# Fitting a minibinder to an acidic face of an Hpt domain

A phenylalanine stands out among the aspartates and glutamates on one face of our target, an Hpt domain-containing protein from Lutimaribacter. We approach it with a helical minibinder of 91 residues.

Target sequence: MKTAEARDTSGQLEQAIEGLRQKFLRELDERIFAFEDAMAQIRNGSNTQHALRHIHAMAHKQAGIAPSLGFAQIGEISRDLEGKIEKTLSDPDCAEKHQAWHKSLELLLDEMEQQLPDLA

Starting binder: SEEEIGENFAVLYFLARKKYRELGEEEPEELFAELREAIKIFKAKAEGKKVEAEGLSKKEIALIIIEILMKIVKDMPELQKKVEEVKKKVQ

Modelled complex:
Amino acid sequence: MKTAEARDTSGQLEQAIEGLRQKFLRELDERIFAFEDAMAQIRNGSNTQHALRHIHAMAHKQAGIAPSLGFAQIGEISRDLEGKIEKTLSDPDCAEKHQAWHKSLELLLDEMEQQLPDLA
Amino acid sequence: SEEEIGENFAVLYFLARKKYRELGEEEPEELFAELREAIKIFKAKAEGKKVEAEGLSKKEIALIIIEILMKIVKDMPELQKKVEEVKKKVQ
């Protein structure tokens, strides 16, 4: 019957979501590292446009995934960062726009770090 | 477990970075970049994945990570203690 099958499907969906949440958490440090590597490339003046597009891609993906896994704040800041990078790519010599995405990324990194486990 | 050690390395990385920001000191960017790469290699090796530095064991990579961490936190006694605790788990 559809009702019993629907309840079984809901339970399996919850298990699948929890699996994705655990994977998101398990890979969180790697995503933070990727953001920091890209930020360092920009700070060094190496491949700035490429690094900005990489930050944009990572923020876009995280904004799409994080809210559905229960990380609403990470998702919200990721979306804000995405938008600021877009504005910076459209006006890449503007120091104010670079300051804006950098500040947004530091806030994002702080929020992501709060989700990491404490030392055992 | 090696998975737990890898998680501890990531936490130590972030504690060190947070401490530099808290103190307002210039972050040693090259050392942090080296640390990120070494931690990525360690975790990939612990998972059985193919990585660079195939001639180094997981333990050897972990000891390199400890060495880099000690350089980063040389003036931070509380973090030095935490690094030493993780070093004991590596040995």

All structures and binding changes here are computed predictions, not laboratory observations. Each mutant is made from, and compared with, the working design, meaning the best binder so far.

## The acidic helix and the target's tail

We begin with Ala10→Ser and Arg36→Glu. Ala10, on binder helix 1, rests against target Asp29. Arg36, on helix 2, lies across target Phe33 and Glu36 and forms a salt bridge with Asp37. If we introduce both, what we see is looser predicted binding. No reliable pose emerges. Glutamate may be repelled by the target's acids, though serine could share the blame.

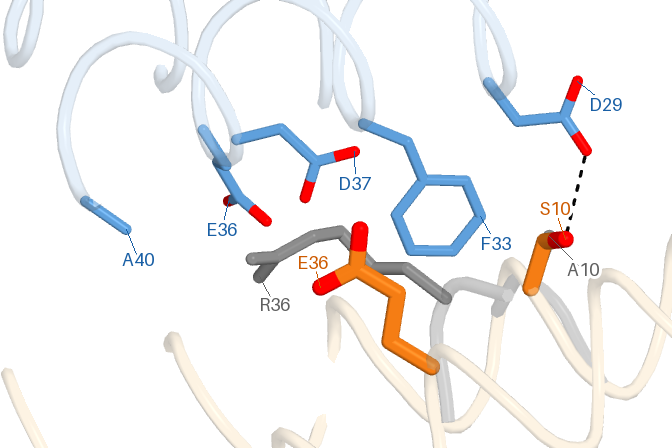
Arg36→Glu and Ala10→Ser near target Asp29, Phe33 and Asp37, with old side chains gray, new ones orange and target residues blue. These views use one predicted model apiece and draw its polar contacts as dashes; the text follows the consensus of the predictions, so the two can differ.

Arg36→Met puts a flexible, uncharged chain in place of target Asp37's partner. Predicted effect on affinity: detrimental. The binder cannot be placed confidently, which suggests that length without charge is insufficient.

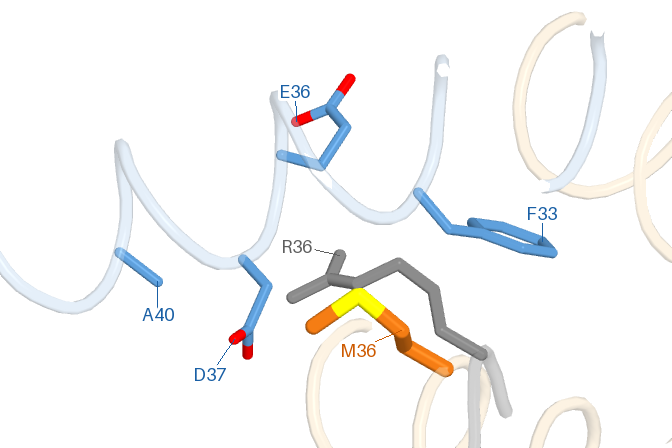
Arg36→Met beside target Phe33, Glu36 and Asp37.

Lys82→Gly removes a helix 4 side chain that leans on target Leu119, in the C-terminal tail. There is reason to expect binding that is neither stronger nor weaker. Glycine only grazes the leucine, so this contact seems dispensable, but the working design keeps lysine.

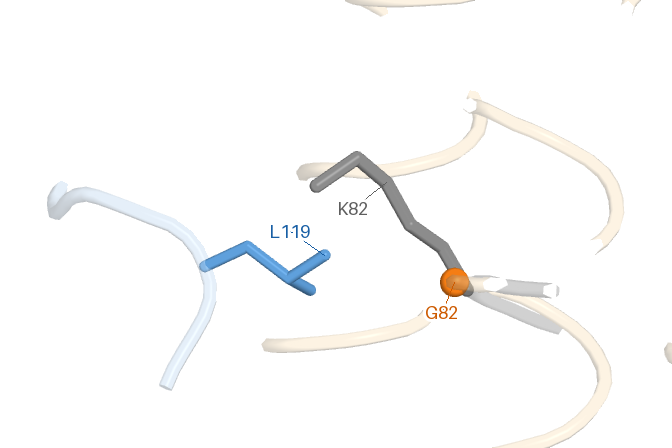
Lys82→Gly beside target Leu119.

Asn8→Trp and Val11→Ile enlarge two helix 1 residues that also touch target Leu119. As a result, predicted affinity decreases. The pose is uncertain; added bulk at either position may crowd the tail.

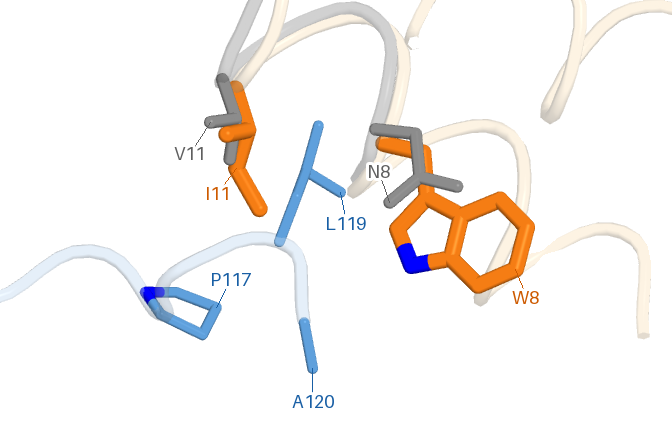
Val11→Ile and Asn8→Trp near target Pro117, Leu119 and Ala120.

Arg36→Ile offers a branched hydrocarbon where arginine meets target Phe33, Glu36 and Asp37. If we introduce it, modelled binding loosens. No dependable pose results, and the likely cost is again the missing salt bridge.

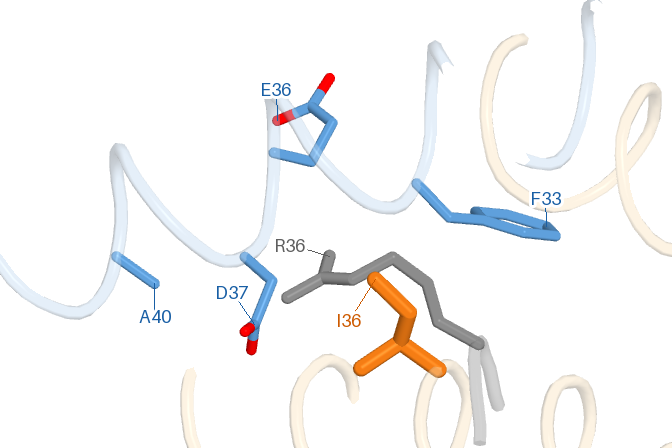
Arg36→Ile beside target Phe33, Glu36 and Asp37.

Ala10→Ile and Val11→Lys change the residues touching target Asp29 and Leu119, respectively. Expected effect on affinity: beneficial, and both enter the working design. Ile10 still meets Asp29, while Lys11 keeps the Leu119 contact and adds a salt bridge to target Glu113. Binder Lys18 now pairs with Glu113 too, and binder Leu15 reaches Leu119. Lysine plausibly suits this spot because its hydrocarbon stem can lie on a leucine while its tip finds an acid, but the two mutations' contributions cannot be separated.

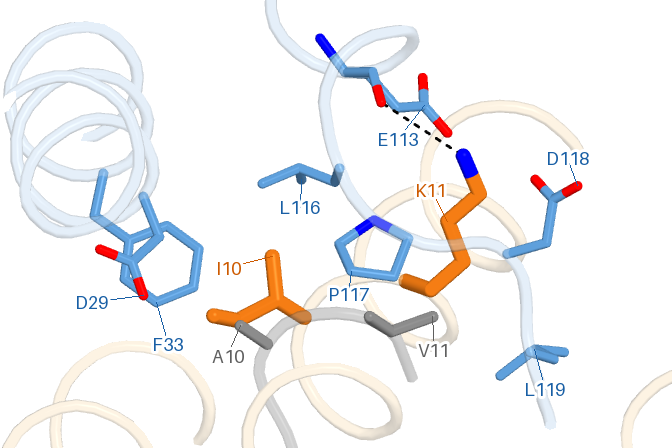
Val11→Lys and Ala10→Ile near target Asp29, Glu113 and Leu119.

## Salt bridges along the binder's helices

Lys11→Phe and Lys43→Thr replace lysines paired with target Glu113 and Asp29, respectively. There is reason to expect much weaker binding. The complex has no trustworthy pose, perhaps because each of the two helices gives up a positive charge facing an acid.

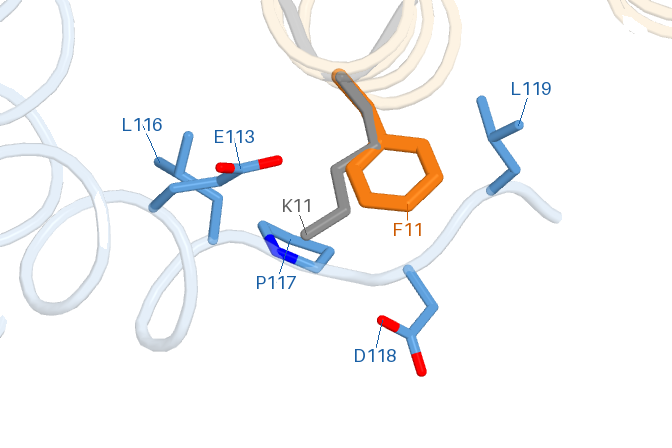
Lys11→Phe, overlaid on the earlier design's pose, near target Glu113 and Leu119.

Arg36→Met returns in the updated working design, where arginine still covers target Phe33 and pairs with Asp37. As a result of this mutation, computed affinity decreases. The pose is again unresolved, so the changes on helix 1 apparently cannot stand in for this arginine.

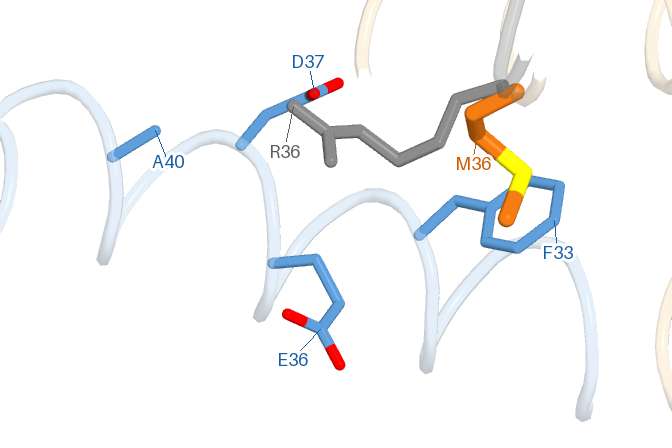
Arg36→Met, overlaid on the earlier design's pose, near target Phe33 and Asp37.

Glu29→Leu alters a residue that only brushes target Ala40, while Arg36→Lys keeps a positive charge by target Asp37. If we introduce the pair, predicted binding loosens. Leu29 finds no lasting partner. Lys36 retains Phe33 and the salt bridge but leaves target Glu36, and binder Arg17 and Ile39 lose their packing against Glu36 and Phe33, respectively. Arginine's broad, flat tip may matter beyond its charge, although Leu29 could also be responsible.

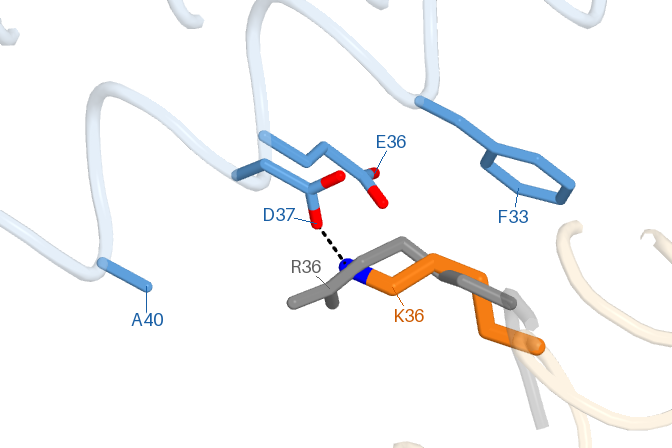
Arg36→Lys beside target Phe33, Glu36 and Asp37.

Lys11→Arg lengthens the side chain spanning target Glu113 and Leu119. Effect on affinity: none expected. Arginine pairs with target Glu113 and Asp118 and hydrogen-bonds to the backbone of Glu113, Leu116 and Pro117, while binder Leu15 loses Leu119. Extra polar contacts need not pay, possibly because they replace equally good bonds to water. Lysine stays.

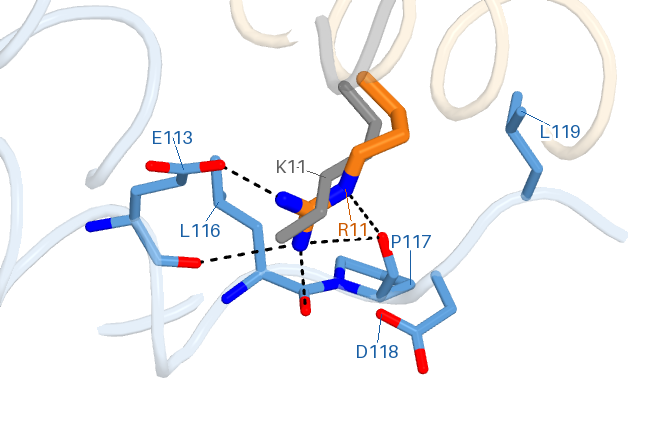
Lys11→Arg among target Glu113, Leu116, Pro117 and Asp118.

Arg36→Gln substitutes a neutral amide for the side chain touching target Phe33, Glu36 and Asp37. We have reason to expect far weaker binding. No clear pose is found. Glutamine can donate hydrogen bonds, but probably lacks the reach and charge needed here.

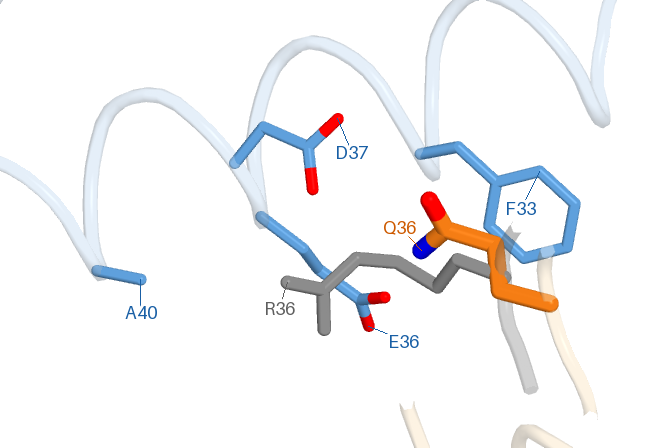
Arg36→Gln beside target Phe33, Glu36 and Asp37.

Glu7→Ile changes a neighbor of target Pro117, and Arg17→Glu reverses a charge paired with target Glu36, Glu106 and Asp110. As a result, modelled affinity falls. Ile7 keeps the proline contact, but Glu17 sits close to the like-charged Glu36, and helix 1 loses some packing against target Leu116 and Leu119. Repulsion is a plausible cause, though this pair does not isolate it.

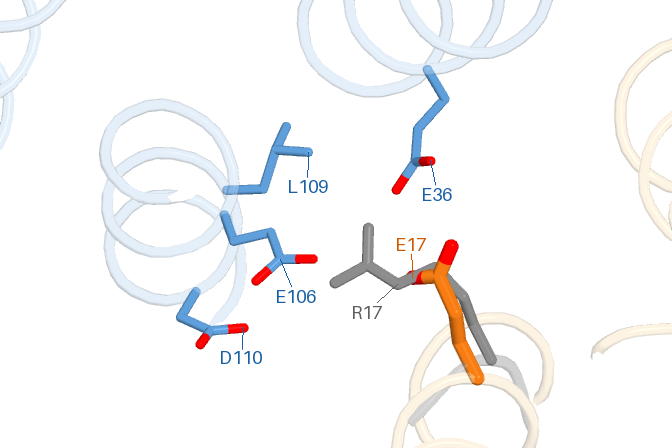
Arg17→Glu near target Glu36, Glu106 and Asp110.

## The rim and the middle of the interface

Glu4→Gln neutralizes a residue resting on target Ala120. If we introduce it, we see tighter predicted binding, and it joins the working design. Gln4 keeps that contact. Binder Lys11 gains packing against target Glu113 and binder Phe14 against Leu109, while binder Leu15 leaves Leu119. Shedding a negative charge probably eases the approach to an acidic surface.

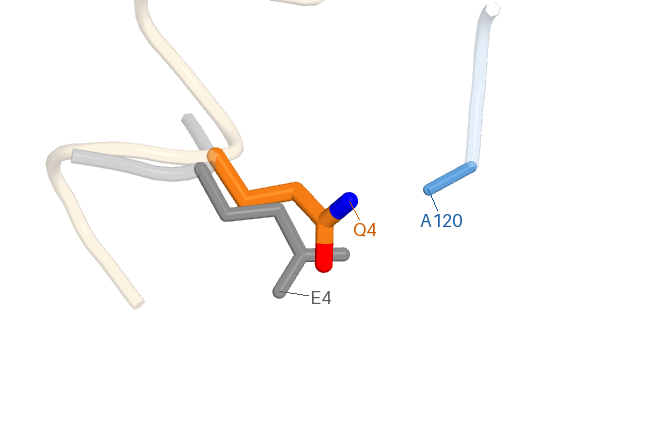
Glu4→Gln beside target Ala120.

Phe14→Trp enlarges a ring lying against target Ile32, Leu109 and Glu113. Predicted effect on affinity: essentially none, so it is not adopted. Tryptophan trades Ile32 for target Asp110 and hydrogen-bonds to Glu113, but binder Arg17 and Arg21 lose salt bridges to target Glu106 and Asp110, respectively. The gains and losses may cancel.

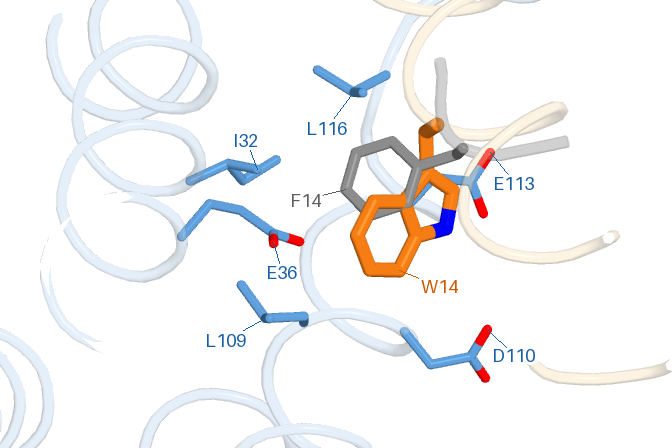
Phe14→Trp among target Ile32, Leu109, Asp110 and Glu113.

Lys11→Glu reverses a charge that now runs along the target's tail and pairs with its Glu113 and Asp118. There is reason to expect that this weakens binding greatly. No convincing pose remains. Since arginine is tolerated here, the sign of the charge is the likely issue.

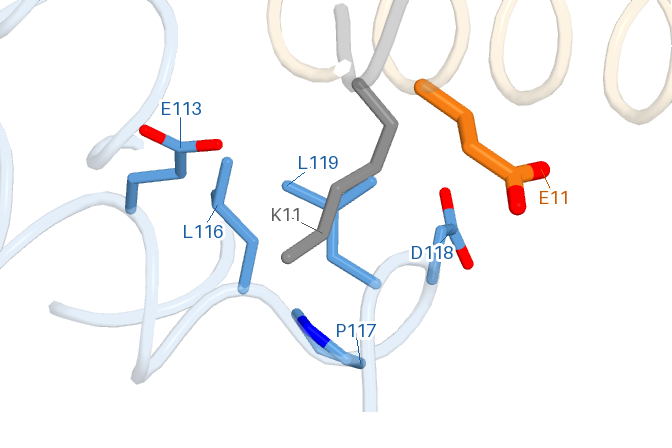
Lys11→Glu near target Glu113, Asp118 and Leu119.

Phe14→Val swaps the ring touching target Ile32, Leu109 and Glu113 for a small branched group. As a result, predicted affinity increases, and we carry valine forward. It touches only Glu113, while binder Lys11 loses its salt bridge to that residue and its packing there and on target Asp118. The contacts do not explain the gain.

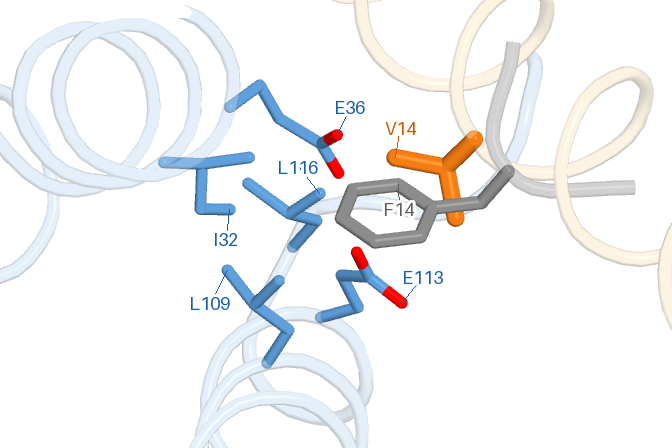
Phe14→Val among target Ile32, Leu109 and Glu113.

Val14→Ile adds a carbon beside target Glu113, and Arg36→Phe puts a ring where arginine meets target Phe33, Glu36 and Asp37. If we introduce both, computed binding becomes far looser. Ile14 reaches target Ile32, and Phe36 touches Phe33 and Asp37 without a salt bridge. Binder Lys43 gains a bridge to target Glu30, but helix 1 loses packing elsewhere. The earlier mutants make the loss of arginine the likelier cause.

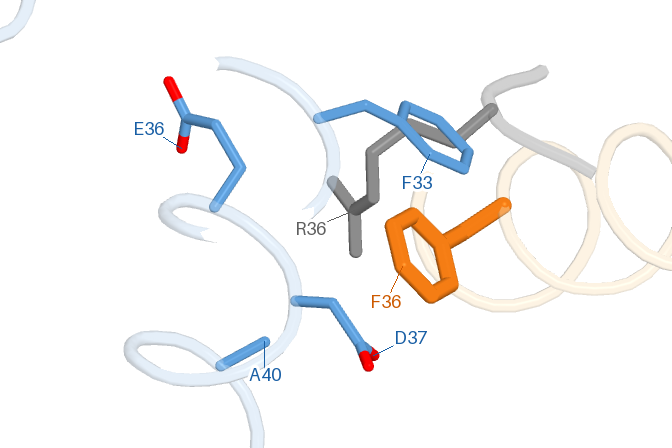
Arg36→Phe beside target Phe33, Glu36 and Asp37.

Ile10→Phe enlarges a residue touching target Asp29, Phe33 and Leu116, while Val14→Ala trims the one on Glu113. Expected effect on affinity: detrimental. Phe10 misses Leu116, while Ala14 still meets Glu113. Binder Arg21 replaces Lys18 as that acid's partner, and binder Lys43 pairs with target Glu30. Poorer nonpolar fit at either mutated position may be the cause.

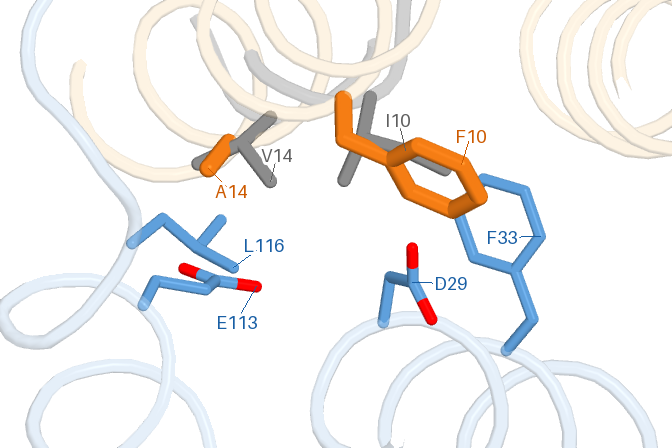
Ile10→Phe and Val14→Ala near target Asp29, Phe33, Glu113 and Leu116.

Arg17→Phe replaces a side chain that pairs with target Glu36 and Glu106 but also lies near the like-charged target Arg43. There is reason to expect much weaker binding. The ring hardly reaches Glu36, and the binder shifts: its Gln4, Glu7 and Asn8 lose their packing on the tail, and Glu7 approaches target Glu30. Arginine's salt bridges probably help hold helix 1 in place.

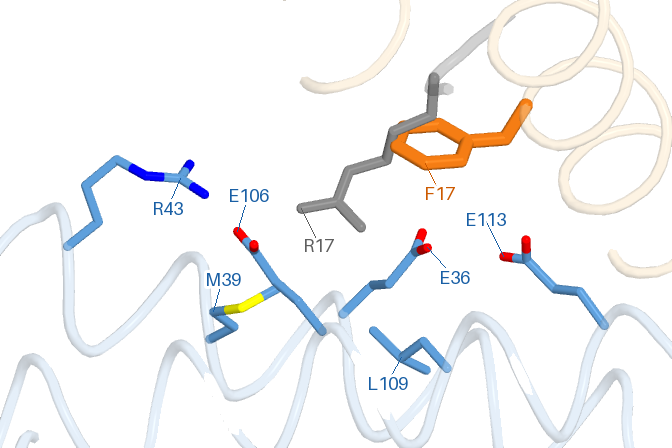
Arg17→Phe near target Glu36, Arg43 and Glu106.

## The whole interface

The best design carries Glu4→Gln, Ala10→Ile, Val11→Lys and Phe14→Val. It has a confidently modelled interface and is predicted to bind far better than the starting binder.

Final sequence: SEEQIGENFIKLYVLARKKYRELGEEEPEELFAELREAIKIFKAKAEGKKVEAEGLSKKEIALIIIEILMKIVKDMPELQKKVEEVKKKVQ

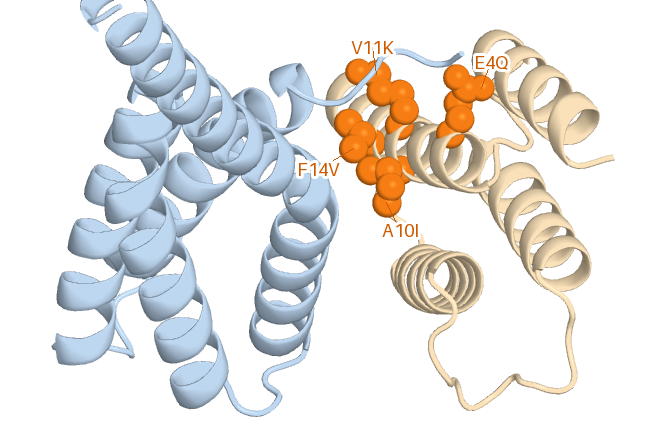
The final complex, with the target pale blue, the binder pale orange and side chains that differ from the start as orange spheres.

The predictions favor a binder that meets this target's acids with long, positive side chains. The clearest case is binder Arg36, which covers target Phe33 while pairing with Asp37. They also favor arginine at binder position 17, facing target Glu36 and Glu106, and lysine or arginine at 11, beside the tail. Binder Lys18, Arg21, Lys40 and Lys43 add salt bridges whose individual worth is untested.

Around these charges, the favored design has neutral glutamine at 4, compact valine in preference to a ring at 14, and isoleucine at 10, although that last choice is supported only together with Lys11. The side chain at 82 appears to matter little. The predictions argue against acids at 11 or 17, uncharged replacements at 17 or 36, and assuming that a bigger side chain or an extra contact means tighter binding.